A binder for this site on the BPSL0067 family protein from Massilia faces a mixed surface. Aromatic and aliphatic side chains lie among charged groups, spread over strands and loops. Covering nonpolar atoms is generally favorable, but a polar group that loses its water usually needs a new partner.

The target sequence is: MSFVYHGALFLENKPKVDGGECARLIQNLLPWVGHTSRWQPGENVIDVLASGRQIEQGTAIATFVDGRYPTYGHRHAALFLWPITSCTFDPKTGQCKIMAIKMMDQWNPHPGAHFKKDHISSRDVLPYGKNAAAWPISDNASMFYIIE

The starting design, a helical minibinder of 73 residues, is: SREALRERLPAVVEQFEGVREAIRENGAESAAARALEREILRLIREVRDENAYDPEIFEEIHEKLQEYLAHLR

Modelled complex:
């Protein structure tokens, strides 16, 4: 069972909520998603998209390690918006490549971080593969799963 | 670790080449996109040729790849 916030696109440039942490956005908008300790990984986002299936706009997604949303280290939660694709016009193959996913999120930058995150905003995240070593998993679309 | 960073480079190059080809195929190669292409190539070569496996360089490549991808639309 997945969790969907249908107003996700309209969050762009809205003030951050509940102190600005990434998981708090999901919990604020979808209270029945529960505490992060109960979150379970559904299907991998890139795998679903690569299979030709769609993910509903506003679906809650997160990074998971060993089947759990981490309590330490790199972790992220967001609302899926849509894939960024590049398609060939070859009618024989109909090939579309998943270049990135667009997600709606918030977070609080760490001291010294280059990035600003002053509001809830959307961003594109590229898929570097599930086995790309030492990526910060929040910057790798391949590490996102549907929250169940 | 530096070994983990070395393992990142092939994935970075693969994604950059994919985005570059998509931009070219869609006719989206503006002056700003070409400038981003040059900068990303410079950073990749710095890592590959200068053995500069540094997290900050990979962070900069990530940022520039996101900006570069935005030209694809």
């Amino acid at each position: 069972m997945s969790f969907v916030y249908h107003g996700a696109l309209f969050l762009e440039n809205k003030p951050k909520v509940d102190g600005g942490e990434c998981a708090r956005l999901i919990q604020n908008l979808l209270p029945w998603v529960g505490h992060t300790s109960r979150w379970q990984p559904g299907e991998n986002v890139i795998d679903v998209l690569a299979s030709g299936r769609q993910i509903e706009q506003g679906t809650a997604i997160a990074t998971f390690v060993d089947g759990r949303y981490p309590t330490y280290g790199h972790r992220h939660a967001a609302l899926f918006l849509w894939p960024i694709t590049s398609c060939t016009f070859d009618p024989k193959t109909g090939q579309c490549k998943i270049m990135a996913i667009k997600m709606m999120d918030q977070w609080n930058p760490h001291p010294g971080a280059h990035f600003k995150k002053d509001h809830i905003s959307s961003r594109d995240v590229l898929p570097y593969g599930k086995n790309a070593a030492a990526w910060p998993i929040s910057d790798n679309a391949s590490m996102f799963y549907i929250i169940e | 670790s530096r070994e983990a960073l070395r393992e990142r480079l092939p994935a970075v190059v693969e994604q950059f080449e994919g985005v570059r080809e998509a931009i070219r195929e869609n006719g989206a190669e503006s002056a700003a996109a070409r400038a981003l292409e040059r900068e990303i190539l410079r950073l990749i070569r710095e890592v590959r040729d200068e053995n500069a496996y540094d997290p900050e360089i990979f962070e900069e490549i990530h940022e520039k790849l996101q900006e570069y991808l935005a030209h694809l639309r």

All structures here are computed, and every change in binding is a model's estimate rather than a measurement. Each trial makes replacements in the template, the best design so far. Residues belong to the binder unless identified as the target's.

## Trial 1: Q15E+E63D

The verdict on Q15E+E63D is a large drop in predicted binding. In the template, Q15 on helix 1 hydrogen-bonds to the backbone of target P127, and E63 on helix 3 rests against target F115. The variant cannot be placed reliably, so its contacts are unknown. Glutamate cannot donate a hydrogen bond as glutamine does, and the shorter aspartate may miss the ring; either could matter.

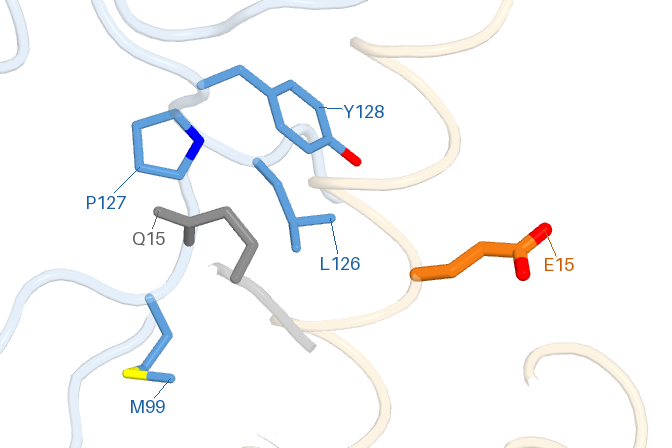
Q15E, laid onto the template's pose near target L126, P127 and Y128, with the old side chain gray, the new one orange and target residues blue. These views use one predicted model apiece and draw its polar contacts as dashes; the description keeps to bonds found in a majority of the models.

## Trial 2: H62K+L69F

With H62K+L69F, the binder is predicted to hold the target less well. On helix 3, K62 gives up histidine's hydrogen bond and packing with target Y128, keeps target W135 and forms a salt bridge with target D139. F69 adds target I84, M99 and A100 to leucine's contacts. These additions may fail to repay the loss at the tyrosine, or phenylalanine may fit poorly.

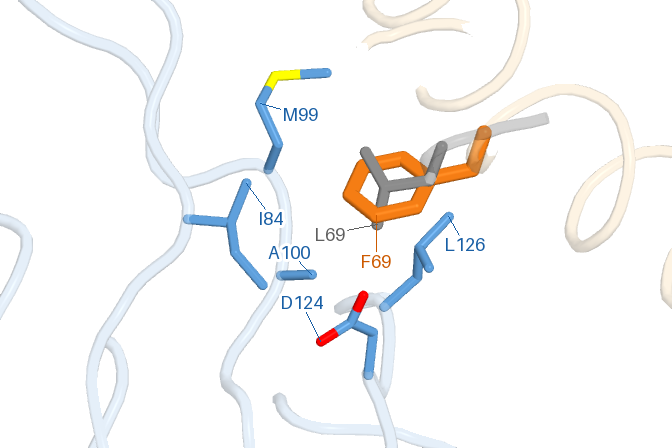
L69F among target I84, M99, A100, D124 and L126.

## Trial 3: V19I+L72I

For modelled binding, V19I+L72I is very harmful. V19 on helix 1 lies against target M99, while L72 on helix 3 only grazes target T85, S86 and M99. No dependable complex emerges for the variant, and the old contacts do not explain why such conservative replacements cost so much.

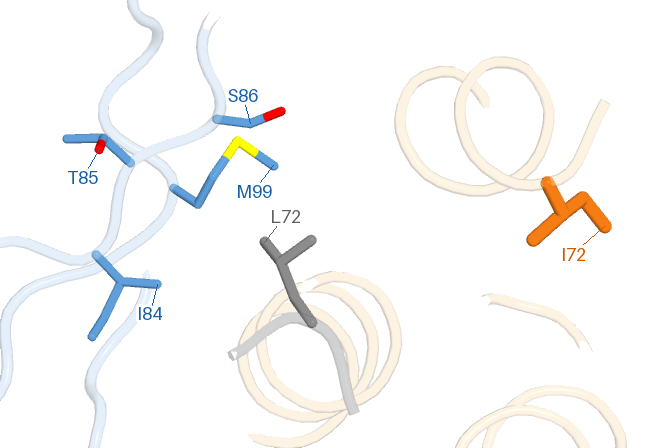
L72I, laid onto the template's pose near target I84, T85, S86 and M99.

## Trial 4: R8Q+H62W

Variant R8Q+H62W shows a large loss in computed affinity. R8 on helix 1 normally hydrogen-bonds to the backbone of target A134 and touches target W135, a ring that H62 also contacts. The variant's placement is uncertain, but shortening one neighbor of this ring while enlarging another plausibly disturbs the fit.

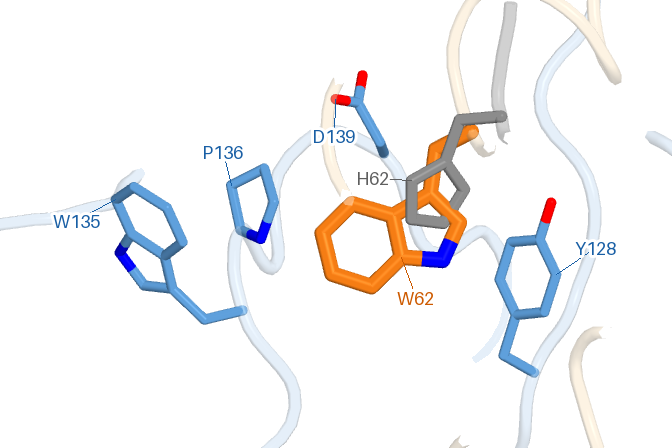
H62W near target Y128, W135, P136 and D139.

## Trial 5: R8M+V19F

The prediction for R8M+V19F is greatly reduced binding, with no trustworthy arrangement to inspect. Methionine cannot reproduce arginine's hydrogen bond to target A134, and phenylalanine may be too bulky where valine meets target M99. This pair alone cannot separate the two.

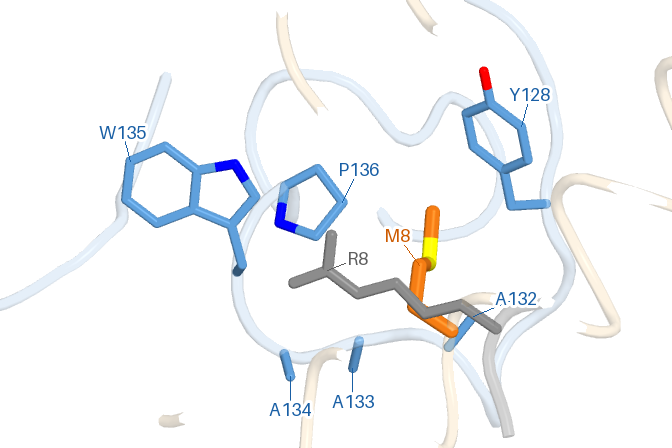
R8M near target Y128, A134 and W135.

## Trial 6: A11L+V12P

The A11L+V12P variant is expected to bind far worse. In helix 1 of the template, A11 touches target Y128 and V12 touches target W135; the new contacts are unresolved. Proline lacks the backbone NH that a helix needs, making it a natural suspect, although leucine could also crowd the tyrosine.

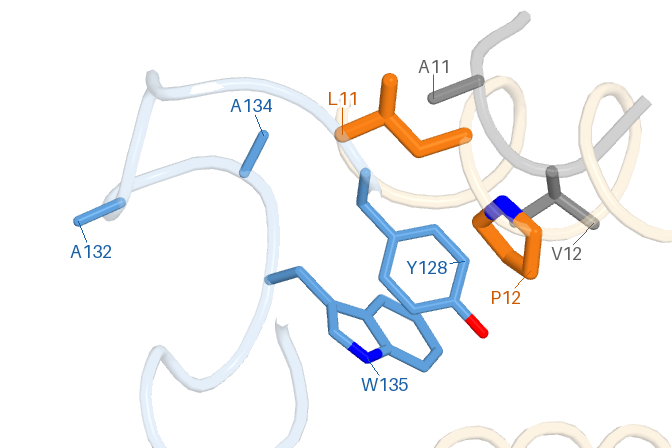
A11L+V12P near target Y128, A132, A134 and W135.

## Trial 7: E59L+L65M

For predicted binding, E59L+L65M is severely damaging. On helix 3, E59 brushes target H114 and F115, and L65 sits against target Y128. The variant finds no convincing position. Losing a charge or trading leucine for a more flexible chain might be responsible, but the cause stays open.

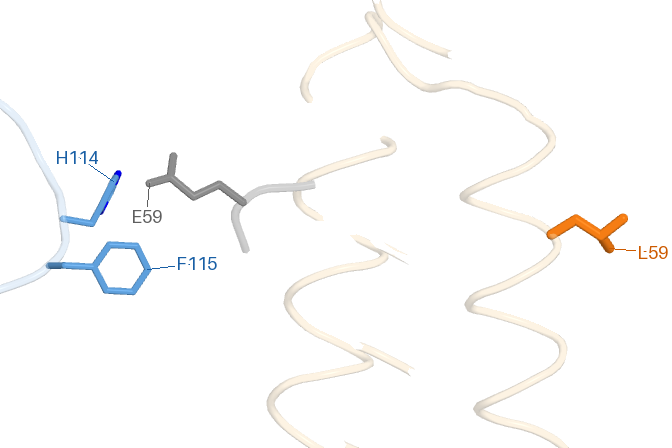
E59L, laid onto the template's pose near target H114 and F115.

## Trial 8: V13E+S30T

Modelled against the target, V13E+S30T shows essentially no change in affinity. Neither position 13 in helix 1 nor position 30 in a loop holds a lasting target contact, before or after, which probably explains the tolerance. Elsewhere, E25 comes to touch target T88. The starting design remains the template.

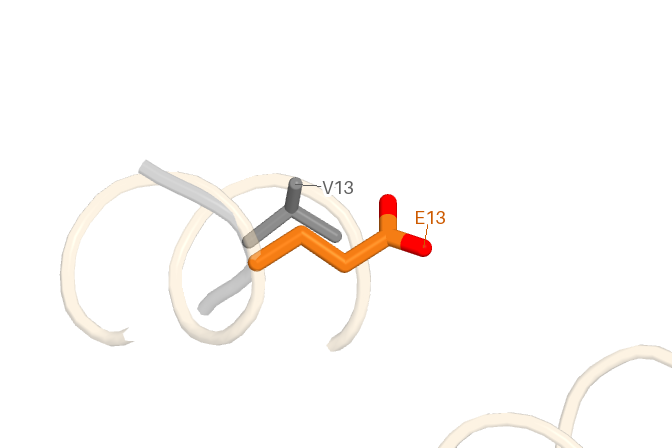
V13E, with no target residue close enough to draw.

## Trial 9: A11F+E63Q

The computed verdict on A11F+E63Q is reduced binding. F11 still meets target Y128, Q63 still meets target F115, and L69 gains target M99, so the contacts offer no clear explanation. Placing one aromatic ring beside another does not guarantee a favorable geometry.

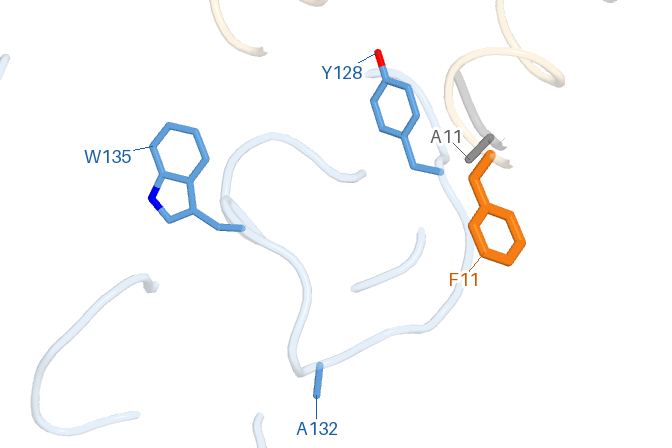
A11F near target Y128, A132 and W135.

## Trial 10: E7R+R8V

With E7R+R8V, predicted binding is about the same, and the template stands. Position 7 on helix 1 has no steady partner in either form. V8 keeps target W135 but loses the hydrogen bond and packing with target A134. That bond therefore seems dispensable, although a new one from N26 to target S86 may compensate.

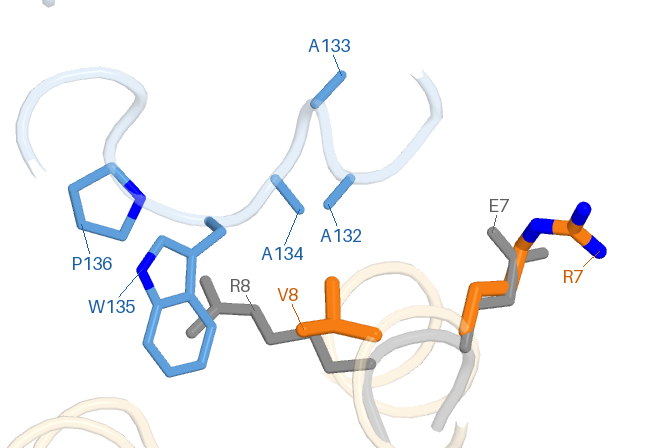
E7R+R8V beside the target loop from A132 to P136.

## Trial 11: E7S+Q15V

For modelled binding, E7S+Q15V is beneficial, and this variant becomes the template. S7 only skims target A134. V15 gives up the hydrogen bond to target P127 and lies against target L126 and Y128, nonpolar surfaces that plausibly suit valine. Further along helix 1, A22 reaches target M99 and N26 hydrogen-bonds to target S86, so the gain may also reflect how the whole helix settles.

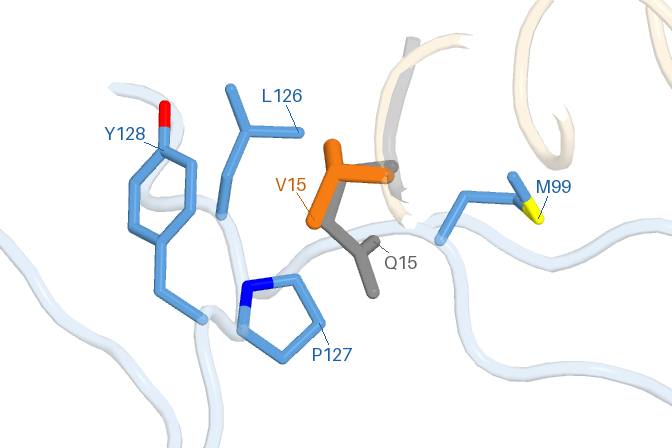
Q15V near target M99, L126, P127 and Y128.

## Trial 12: R8M+E25Q

Variant R8M+E25Q leaves computed affinity about level and is not kept. M8 trades arginine's contacts with target A134, W135 and P136 for target Y128, while Q25, also on helix 1, loosens the contact with target T88. Since methionine is tolerated here, suspicion in trial 5 shifts toward V19F, though the templates differ.

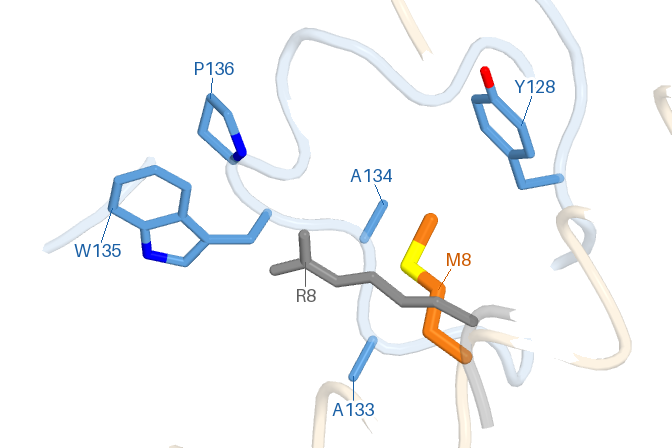
R8M near target Y128, A134, W135 and P136.

## Trial 13: S7A+H71F

The verdict on S7A+H71F is greatly improved predicted binding, and both replacements enter the template. A7 settles against target A134, which serine only skims. Position 71 on helix 3 has no steady target contact as either residue. Meanwhile L69 exchanges target I84 for target A100 and L126, and R8 stops packing against target A134.

These modest shifts hardly explain so large a gain. Alanine favors helices more than serine does, and F71 might stabilize the binder itself, but neither replacement is tested alone.

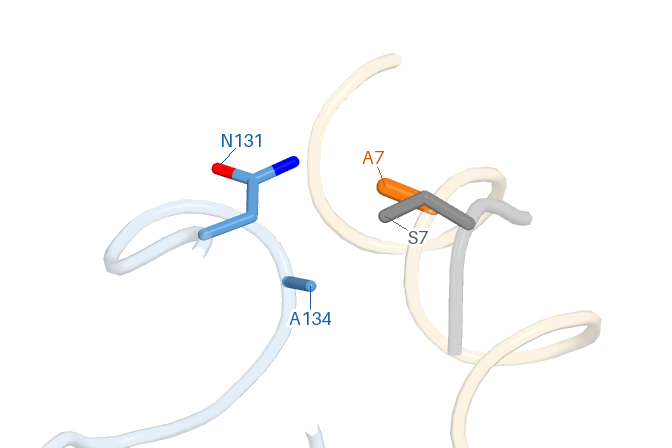
S7A near target N131 and A134.

## Trial 14: V12A+P55E

The V12A+P55E variant is expected to bind about as well as the template, which stays. A12 retains only a trace of valine's contact with target Y128 and W135, and position 55 on helix 3 stays out of the interface. A7 also loses its packing on target A134, suggesting that neither this contact nor valine's bulk is essential.

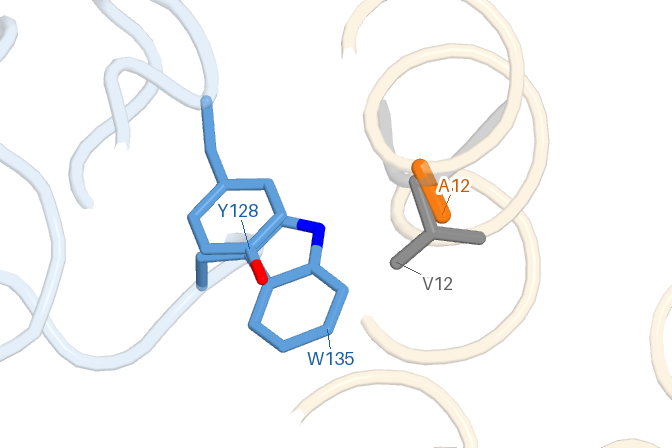
V12A near target Y128 and W135.

## Trial 15: R8E+A11E

For computed binding, R8E+A11E is highly detrimental. Position 8 leaves target W135 and P136 for target A132, and E11 makes only glancing contact with target Y128, where alanine sits snugly. A likely reason is that two carboxylates are costly to strip of water beside this largely nonpolar loop.

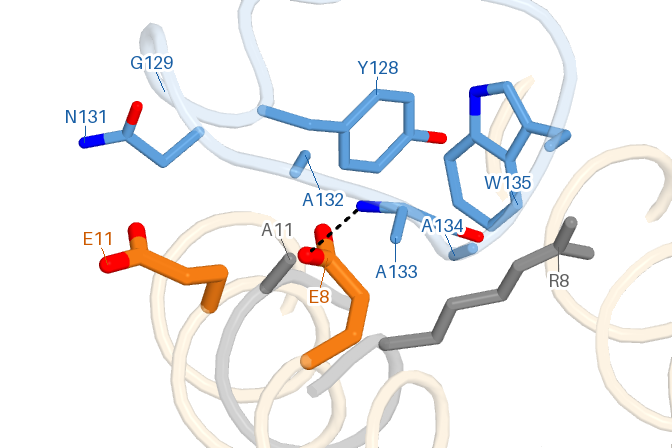
R8E+A11E near target Y128, G129, A132 and W135.

## Trial 16: R8F+Q66L

Variant R8F+Q66L shows a gain in predicted affinity and becomes the template. Where arginine touches target W135 and P136, F8 spans target Y128, A132, A134 and W135. On helix 3, L66 replaces a hydrogen bond to the backbone of target D124 with packing against target D124 and L126. A4 and L5 take over from A7 at target A134, while A11 loses target Y128 and V12 loses target W135. Both replacements plausibly bury more nonpolar surface, but their shares cannot be separated.

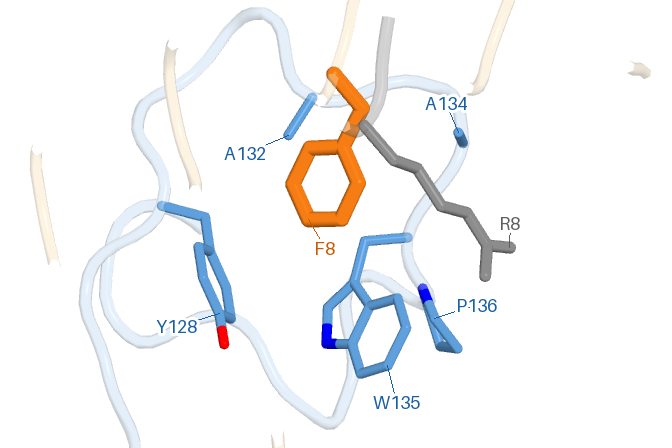
R8F among target Y128, A132, A134, W135 and P136.

## The resulting design

The best design comes from trial 16. It carries E7A+R8F+Q15V+Q66L+H71F relative to the start, is predicted to bind far better, and has a confidently modelled interface.

Its sequence is: SREALRAFLPAVVEVFEGVREAIRENGAESAAARALEREILRLIREVRDENAYDPEIFEEIHEKLLEYLAFLR

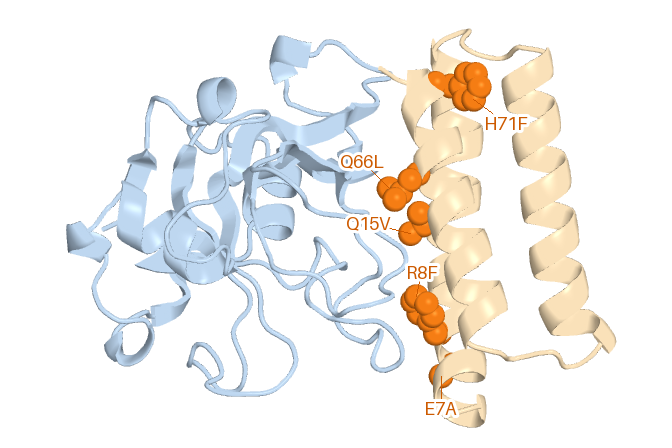
The whole final complex, with the target pale blue, the binder pale orange and side chains that differ from the start as orange spheres.

## What this target wants

The predictions favor nonpolar side chains from helices 1 and 3 around target L126, Y128 and W135: an aromatic ring at position 8, valine at 15, and leucines at 65 and 66. V19, A22, L69 and L72 extend this cover to target M99, and E63 rests on target F115. Polar links remain from H62 to target Y128, N26 to target S86, and R73 to target D124, although R73 also lies near the like charge of target K102. Alanine at 7 and phenylalanine at 71 are favored as a pair, for reasons the contacts leave unclear.

Because every replacement comes with a partner, the warnings are tentative. The predictions argue against acidic residues at 8, 11 and 15, proline within helix 1, larger side chains at 11 and 19, and replacing H62. They lean toward close nonpolar packing on the target's aromatic loop, even at the cost of hydrogen bonds to its backbone.